The nanobody studied here covers a mixed surface on TusB, a protein from Gammaproteobacteria: an acidic helix face, a short strand bearing a tyrosine, and the loops beside them. Every structure is computed, and every verdict on binding is a prediction from a modeled interface, not a measurement.

Target sequence: MTLHLVTASPFSSPALEQCLAQLGDKDGILLLEDGVYALNAPSWQRRLNALNQPVYVLQSDCLARGMGESPALFHSVDMASVVELTLEYNNSLTWT

Starting nanobody: QVQLQESGGGLVQAGDSLRLSCAASGRSFSIYGMGWFRQAPGKEREFVAASFSGTYYADSVKGRFTISRNNAKNTVYLQMNSLKPEDTAVYYCVADPRPPNRRAREKENYDYWGQGTQVTVSS

Predicted complex (target, then binder):
């Protein structure tokens, strides 16, 4: 069970595409830093919403970039909840 | 490692209200999907309500039941108004540690189940 940390914008990096290619059945995705910009693309929102794996979004990184609350489709988390995510998964991978 | 304990069940009359509580222990459940299922005698467990990033209800309870949660107390609630004899069942609190946004209604997605609390609605 891997927690995938996607830190780069899909508008400037293949990070999220590469993450999806390696996504296991019991894995999870955390969008943080510039990775939160995936939520500005309706096509990416549709792809992420179709997943069977949970997608989390770090709220503070959205707010820092002037974005509102994520759609009800994704779990908005604070930093304390990010700590809980690291305890739920066996390891993590970062995609830049 | 999450343990779930329901409370608030009992015997009531049709039209009454009842509030179920579910206390979670172990880890904070702020990242979990939480919900309620019920099982009437001789029937399969059926979805009642869930609190994921949004809230979801079975059609049979919409407008009468309300799910809410208090993450600071690690507690989820089911407020049940306008109770009917058809609501008689054992009610189970459930948790999904890896909640997909679209799978809140499926019992197979919940790893953690409480022991259940009996709700009996007499006419």
């Amino acid at each position: 069970m891997t927690l995938h940390l996607v830190t780069a914008s899909p508008f400037s990096s293949p990070a999220l595409e590469q993450c999806l290619a390696q996504l296991g059945d019991k894995d999870g995705i955390l969008l943080l830093e510039d990775g939160v910009y995936a939520l500005n693309a309706p096509s990416w929102q549709r792809r992420l919403n179709a997943l069977n794996q949970p997608v989390y979004v770090l709220q503070s990184d959205c707010l820092a970039r002037g974005m509102g609350e994520s759609p009800a489709l994704f779990h908005s988390v604070d930093m304390a909840s990010v700590v809980e995510l690291t305890l739920e998964y066996n390891n993590s991978l970062t995609w830049t | 490692q999450v343990q779930l304990q329901e409370s608030g069940g009992g015997l009531v009359q049709a039209g009454d209200s009842l509030r179920l509580s579910c206390a979670a222990s172990g880890r904070s459940f702020s990242i979990y999907g939480m919900g309620w299922f019920r099982q009437a005698p001789g029937k399969e467990r059926e979805f009642v309500a869930a609190s994921f990033s949004g809230t979801y209800y079975a059609d049979s309870v919409k407008g009468r039941f309300t799910i809410s949660r208090n993450n600071a107390k690690n507690t989820v609630y089911l407020q049940m108004n306008s109770l009917k004899p058809e609501d008689t069942a054992v009610y189970y609190c459930v948790a999904d540690p890896r909640p997909p946004n679209r799978r809140a209604r499926e019992k197979e997605n919940y790893d953690y189940w409480g022991q259940g609390t009996q709700v009996t609605v007499s006419s």

Numbering runs sequentially along each chain, not by an antibody scheme. Mutated residues always belong to the binder. Each trial modifies the running best, initially the starting nanobody, and is compared with it.

## Trial 1: Gly54 and Pro99

The mutations are glutamate in place of Gly54 in CDR2 and arginine in place of Pro99 in CDR3. The glycine grazes target Ala72, and the proline rests on target His75.

The variant ranks lower and is dropped. It has no reliable pose, so its contacts are unknown. Glycine and proline both shape the backbone, and either replacement may disturb its loop.

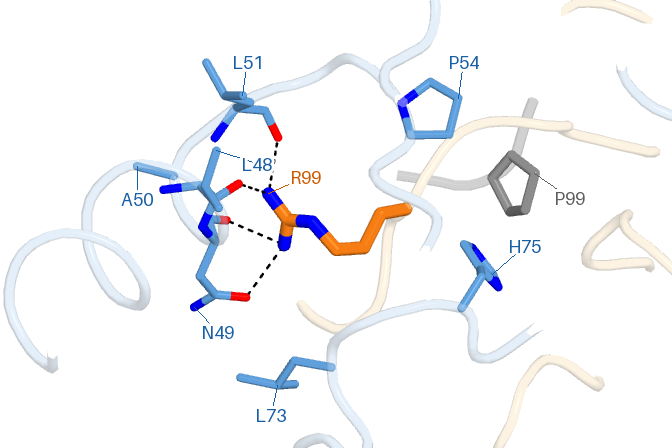
Arginine in place of Pro99 near target Pro54, Leu73 and His75, with the old side chain gray, the new one orange and target residues blue. The close-ups each come from a single predicted structure, whose polar contacts are dashed; only those that persist from model to model count as bonds in the text.

## Trial 2: Ser30 and Arg98

Glycine in place of Ser30, in CDR1, accompanies lysine in place of Arg98, in CDR3. The serine hydrogen-bonds to target Ser81. The arginine forms a salt bridge with target Glu88 and lies against Met1, Pro54 and Tyr89.

Predicted binding is weaker, and the start is retained. No dependable pose emerges. Glycine lacks the hydroxyl, while lysine keeps the charge but not arginine's broad, flat tip; either loss could matter.

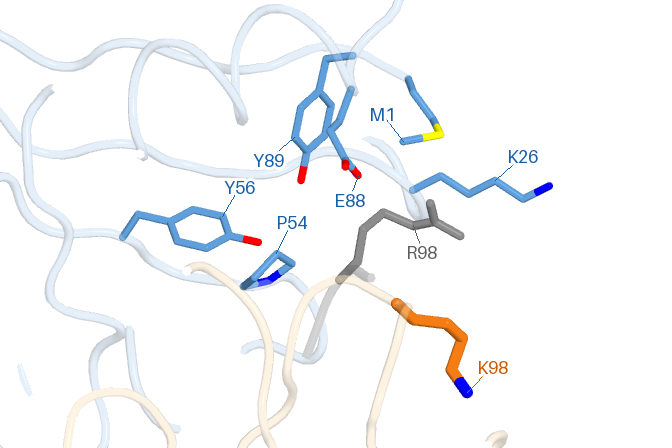
Lysine in place of Arg98, with target Met1, Pro54, Glu88 and Tyr89.

## Trial 3: Arg98 and Arg103

CDR3 receives isoleucine in place of Arg98, the partner of target Glu88, and glycine in place of Arg103, which only brushes target Asn52.

This design scores below the start and is set aside. Its placement is uncertain, but isoleucine cannot form a salt bridge, and losing two positive charges may be unhelpful near an acidic surface.

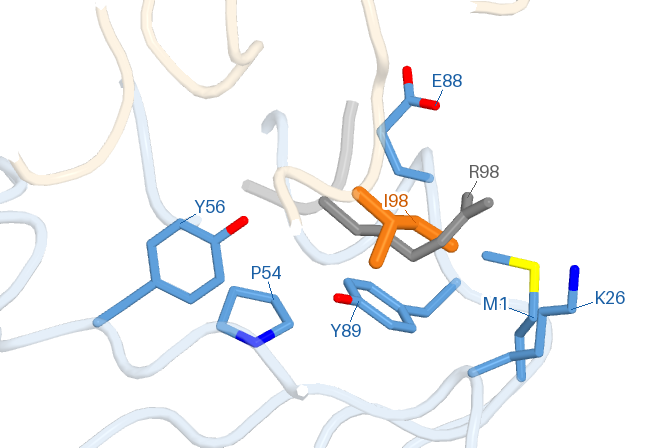
Isoleucine in place of Arg98, with target Met1, Pro54 and Glu88.

## Trial 4: Ser28, Tyr32 and Phe52

Here we have tyrosine in place of Ser28 and aspartate in place of Tyr32 in CDR1, plus leucine in place of Phe52 in CDR2. Ser28 sits against target Glu84, while Tyr32 and Phe52 skim target Glu88 and His75, respectively.

Computed binding goes down, so none is kept. Without a trustworthy pose, repulsion between the new aspartate and target Glu88 is only a plausible guess.

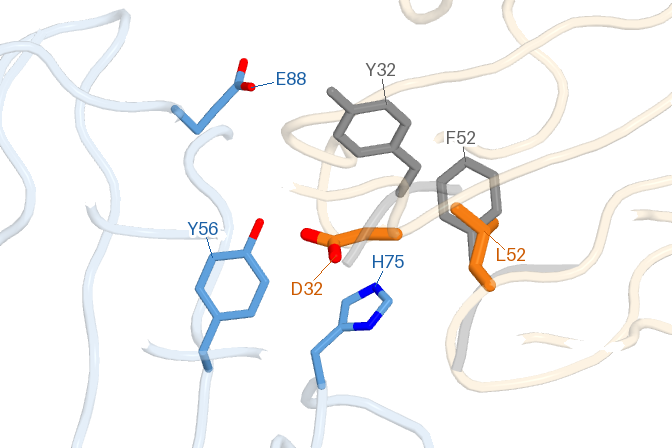
Aspartate in place of Tyr32 and leucine in place of Phe52, laid onto the earlier pose near target Tyr56, His75 and Glu88.

## Trial 5: Phe52, Gly54 and Arg98

This trial combines tryptophan in place of Phe52, serine in place of Gly54 and lysine in place of Arg98. The first two residues lightly touch target His75 and Ala72, and the third pairs with target Glu88.

The combination is predicted to bind more weakly and is discarded. Its pose is unresolved. Lysine recurs from trial 2, but the bulkier CDR2 could equally be responsible.

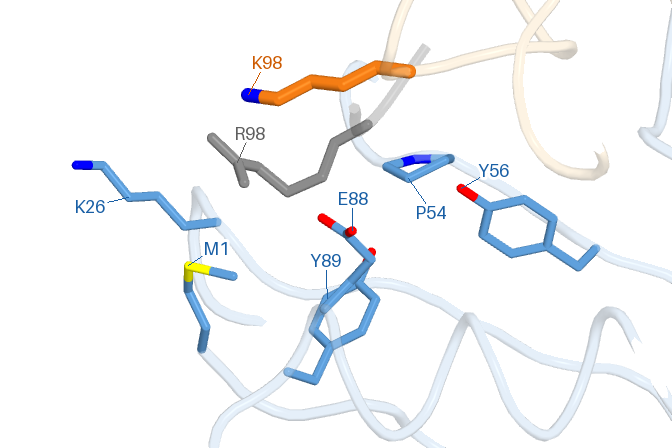
Lysine in place of Arg98 beside target Pro54, Tyr56 and Glu88.

## Trial 6: Ile31 and Arg98

Tyrosine in place of Ile31, in CDR1, comes with glutamine in place of Arg98. The isoleucine nestles among target Tyr56, Ser81, Glu84 and Leu85, and the arginine bridges to target Glu88.

The pair ranks lower, leaving the start as the running best. There is no convincing pose to inspect. A ring may crowd the space between strand and helix, and glutamine gives up the charge.

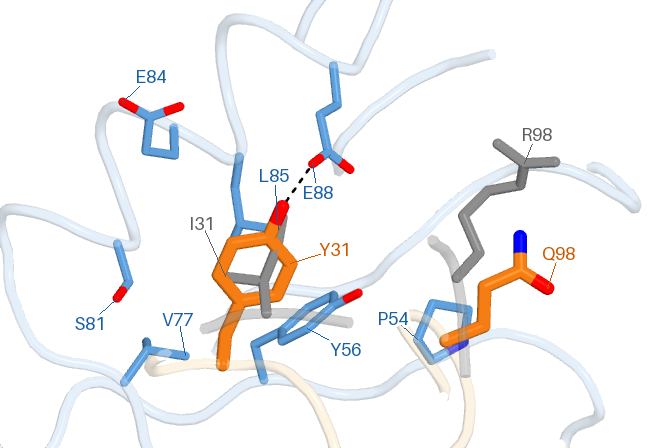
Tyrosine in place of Ile31 and glutamine in place of Arg98, with target Tyr56, Leu85 and Glu88.

## Trial 7: Ser53, Pro100 and Arg102

CDR2 takes asparagine in place of Ser53, which hydrogen-bonds to the target's Ala72 backbone and touches Phe74. CDR3 takes alanine in place of Pro100, which leans on target Asn52, and alanine in place of Arg102, which hydrogen-bonds to target Asn52 and the Ala50 backbone.

Predicted binding is stronger, and this becomes the running best. Asn53 bonds to the target's Leu73 backbone and contacts Leu73, Phe74 and His75. Ala100 meets target Asn52 and Gln53, while Ala102 makes only faint contact. Elsewhere, the binder's Ser30 backbone gains a bond to target His75, though binder Pro99 leaves that histidine. Asparagine's longer reach may suit the target loop, but the three effects cannot be separated.

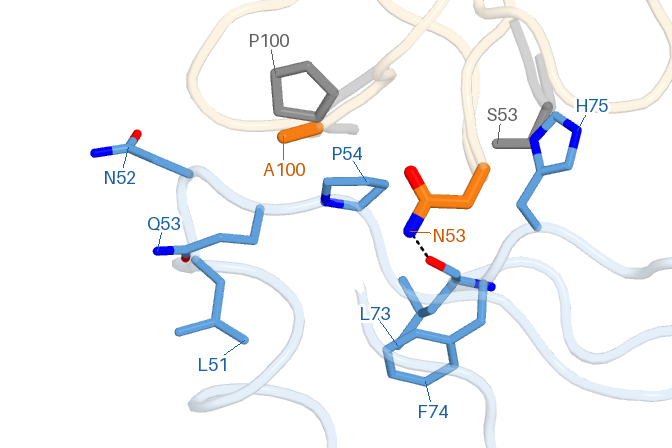
Asparagine in place of Ser53 and alanine in place of Pro100, with target Asn52, Gln53, Leu73, Phe74 and His75.

## Trial 8: Pro97 and Asn101

Both mutations lie in CDR3: arginine in place of Pro97, which just reaches target Tyr56, and proline in place of Asn101, now hydrogen-bonded to target Asn49.

The variant scores above the running best and replaces it. Arg97 forms a salt bridge with target Glu88, which binder Ile31 also comes to touch. Pro101 gives up the hydrogen bond. The charge pair or a stiffer loop tip could explain the gain.

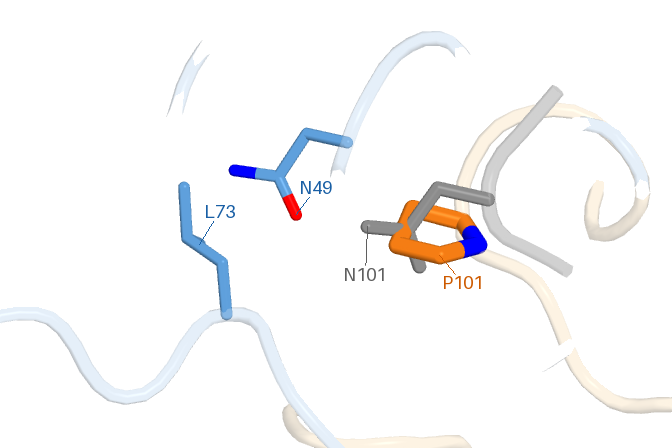
Proline in place of Asn101, with target Asn49 and Leu73.

## Trial 9: Tyr32 and Pro99

The mutations are phenylalanine in place of Tyr32 and isoleucine in place of Pro99. In the running best, the tyrosine hydrogen-bonds to target Glu88 and the proline lies on target Pro54 and Tyr56.

Computed binding goes down sharply, and both are rejected. The pose is unreliable. Although both substitutes are hydrophobic, one lacks the bonding hydroxyl and the other the ring that probably braces CDR3.

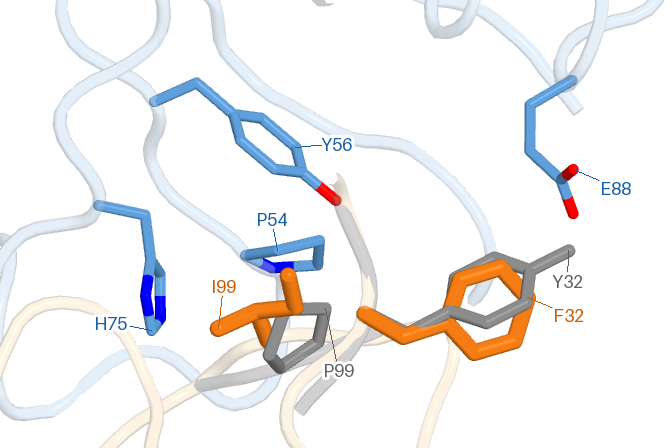
Isoleucine in place of Pro99 and phenylalanine in place of Tyr32, with target Pro54, Tyr56 and Glu88.

## Trial 10: Arg97, Pro99 and Arg103

CDR3 carries tyrosine in place of Arg97, glutamate in place of Pro99 and histidine in place of Arg103. The old residues respectively pair with target Glu88, cover Pro54 and Tyr56, and graze Asn52.

This design ranks far lower and goes no further. It cannot be placed with confidence. The loop becomes less positive and loses a proline, and either change might be costly.

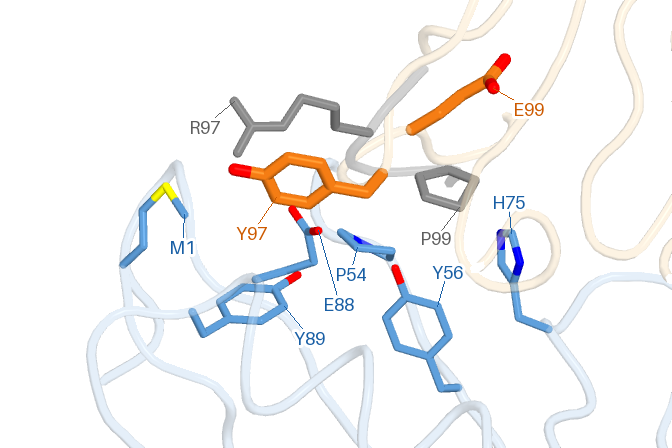
Tyrosine in place of Arg97 and glutamate in place of Pro99, with target Pro54, Tyr56 and Glu88.

## Trial 11: Arg27, Arg97 and Arg103

We consider valine in place of Arg27, serine in place of Arg97 and asparagine in place of Arg103. Arg27, in CDR1, forms salt bridges with target Glu84 and Glu88. Arg97 shares Glu88, and Arg103 brushes target Asn52.

Predicted binding is much weaker, so the running best stands. All three substitutes make only glancing contact, and binder Ile31 loses its backbone bond to target Tyr56. Removing these salt bridges to the acidic helix together is a likely cause.

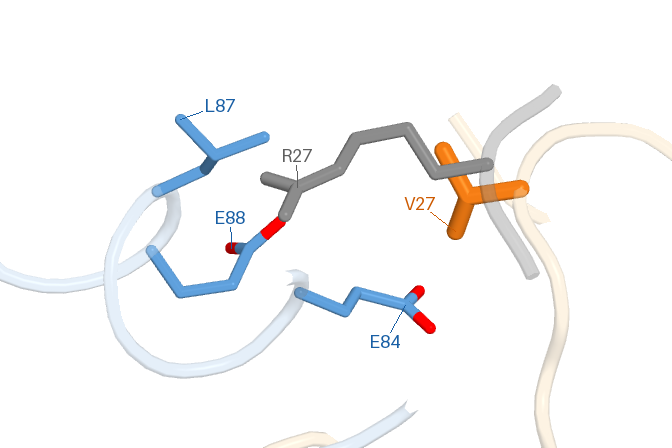
Valine in place of Arg27, with target Glu84, Leu87 and Glu88.

## Trial 12: Arg97 and Lys107

Proline in place of Arg97 restores the starting residue where arginine pairs with target Glu88. It comes with arginine in place of Lys107, a CDR3 residue without steady target contact.

The design is predicted to bind more tightly and becomes the running best. Pro97 merely grazes target Tyr56, and Arg107 still has no steady partner, so their own contacts do not explain the gain. Binder Phe52, however, settles onto target Pro54, Tyr56 and His75, while binder Asn53 releases Leu73. The loops may seat differently. Trial 8's salt bridge thus appears dispensable in this setting.

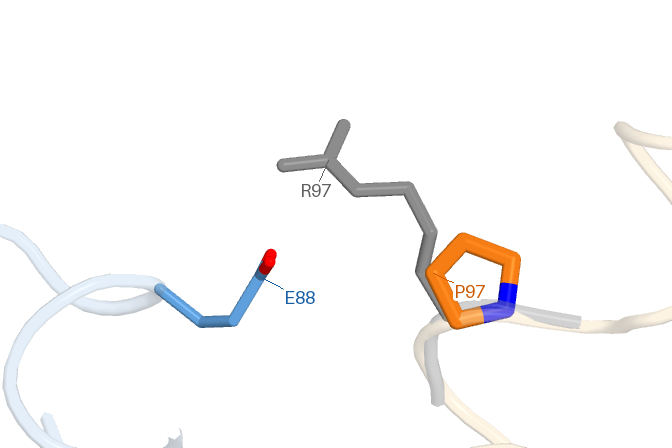
Proline in place of Arg97, with target Glu88.

## Trial 13: Phe52 and Gly54

CDR2 receives tyrosine in place of Phe52, now lying on target Pro54, Tyr56 and His75, and methionine in place of Gly54, which shares a backbone-to-backbone hydrogen bond with target Leu73.

The variant scores below the running best and is dropped. Tyr52 keeps only slight contact with target His75, and Met54 rests on target Ala72. Binder Asn53 trades its bonds to the target's Val55 and His75 backbone for one to Leu73. The added bulk seems to shift CDR2.

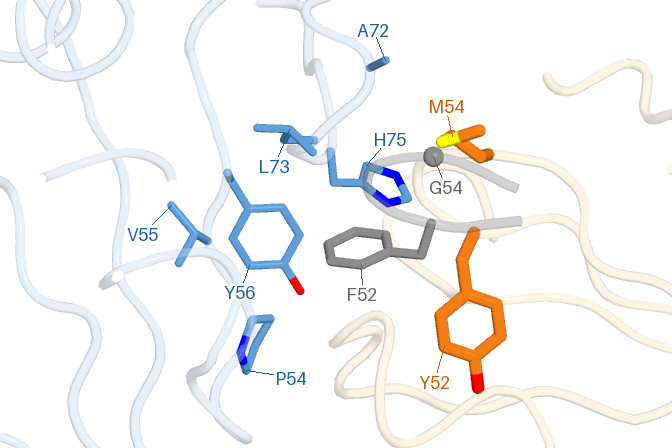
Tyrosine in place of Phe52 and methionine in place of Gly54, with target Pro54, Tyr56, Ala72 and His75.

## Trial 14: Arg27 and Asn53

The mutations are asparagine in place of Arg27, the partner of target Glu84 and Glu88, and tyrosine in place of Asn53, which bonds to the target backbone at Val55 and His75.

Computed binding goes down a long way, and neither is kept. Asn27 has no steady contact. Tyr53 retains the Val55 bond and spreads over target Leu73, Phe74 and His75, but binder Phe52 loses its packing. The larger side chain's contacts apparently cannot offset that loss and the missing salt bridges.

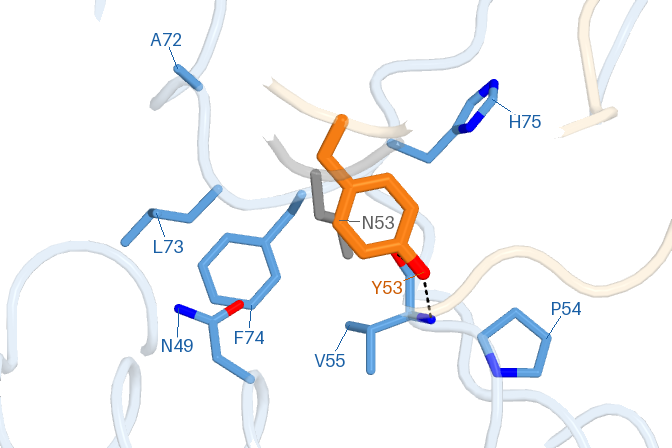
Tyrosine in place of Asn53, with target Val55, Leu73, Phe74 and His75.

## Trial 15: Ile31 and Phe52

Valine in place of Ile31 joins alanine in place of Phe52. The isoleucine fits between target Tyr56 and the acidic helix, and the ring covers target Pro54, Tyr56 and His75.

The pair ranks far lower and is set aside. Val31 keeps the backbone bond to target Tyr56 but no longer packs against Glu84, while Ala52 hardly reaches His75. Shrinking both side chains probably leaves the interface underfilled.

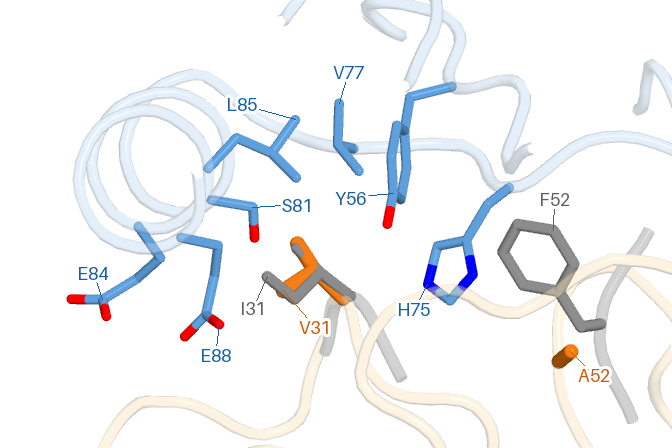
Valine in place of Ile31 and alanine in place of Phe52, with target Tyr56, His75, Glu84 and Leu85.

## Trial 16: Ile31 and Arg98

Valine in place of Ile31, which touches target Tyr56, Ser81, Glu84 and Leu85, is paired with tyrosine in place of Arg98, which now simply leans on target Pro54.

The variant is predicted to bind much more weakly and is discarded. Val31 again misses target Glu84, while Tyr98 contacts target Met1, Pro54 and Tyr89. Valine is common to two large drops, which casts suspicion on it, but the lost positive charge may also count.

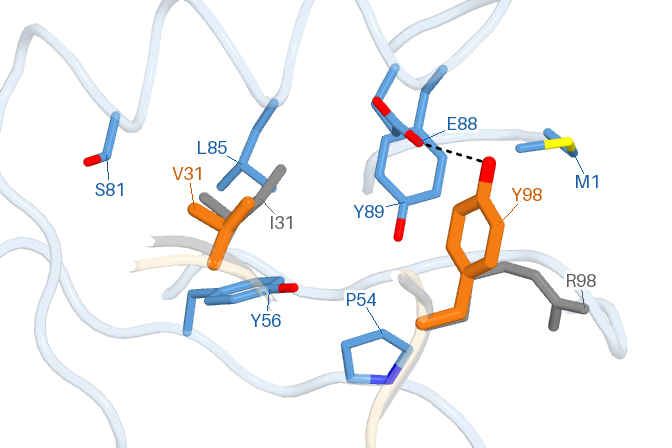
Valine in place of Ile31 and tyrosine in place of Arg98, with target Met1, Pro54, Tyr56, Leu85 and Tyr89.

## What the predictions favor

The overall best is the design from trial 12, carrying Asn53, Ala100, Pro101, Ala102 and Arg107. It ranks far above the start, with moderate confidence in its predicted interface.

Final sequence: QVQLQESGGGLVQAGDSLRLSCAASGRSFSIYGMGWFRQAPGKEREFVAASFNGTYYADSVKGRFTISRNNAKNTVYLQMNSLKPEDTAVYYCVADPRPAPARARERENYDYWGQGTQVTVSS

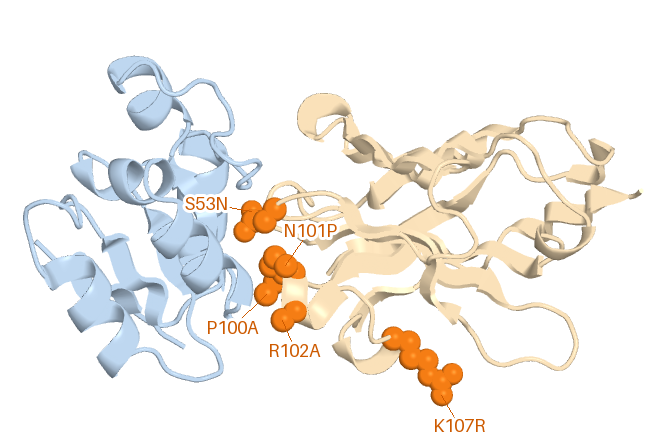
The whole final complex, with the target pale blue, the binder pale orange and side chains that differ from the start as orange spheres.

No mutation was tested alone, so these preferences are inferences. Along the helix, the predictions favor binder Arg27 facing target Glu84 and Glu88, Ser30 bonding to target Ser81, and the full hydrophobic bulk of Ile31 between target Tyr56 and Leu85. In CDR2, they favor Phe52's plain ring over target Pro54, Tyr56 and His75, with the compact Asn53 and Gly54 bonding to exposed target backbone. In CDR3, Arg98 and Pro99 rest on target Pro54, Ala100 and Arg103 meet target Asn52, and Pro101 meets target Asn49.

The changes to avoid are those seen in lower-ranking designs: replacing binder Arg27, Arg98, Arg103, Tyr32 or Pro99, resizing Ile31 or Phe52, and giving Gly54 a side chain. The predictions favor well-seated loops over any extra contact that unsettles its neighbors.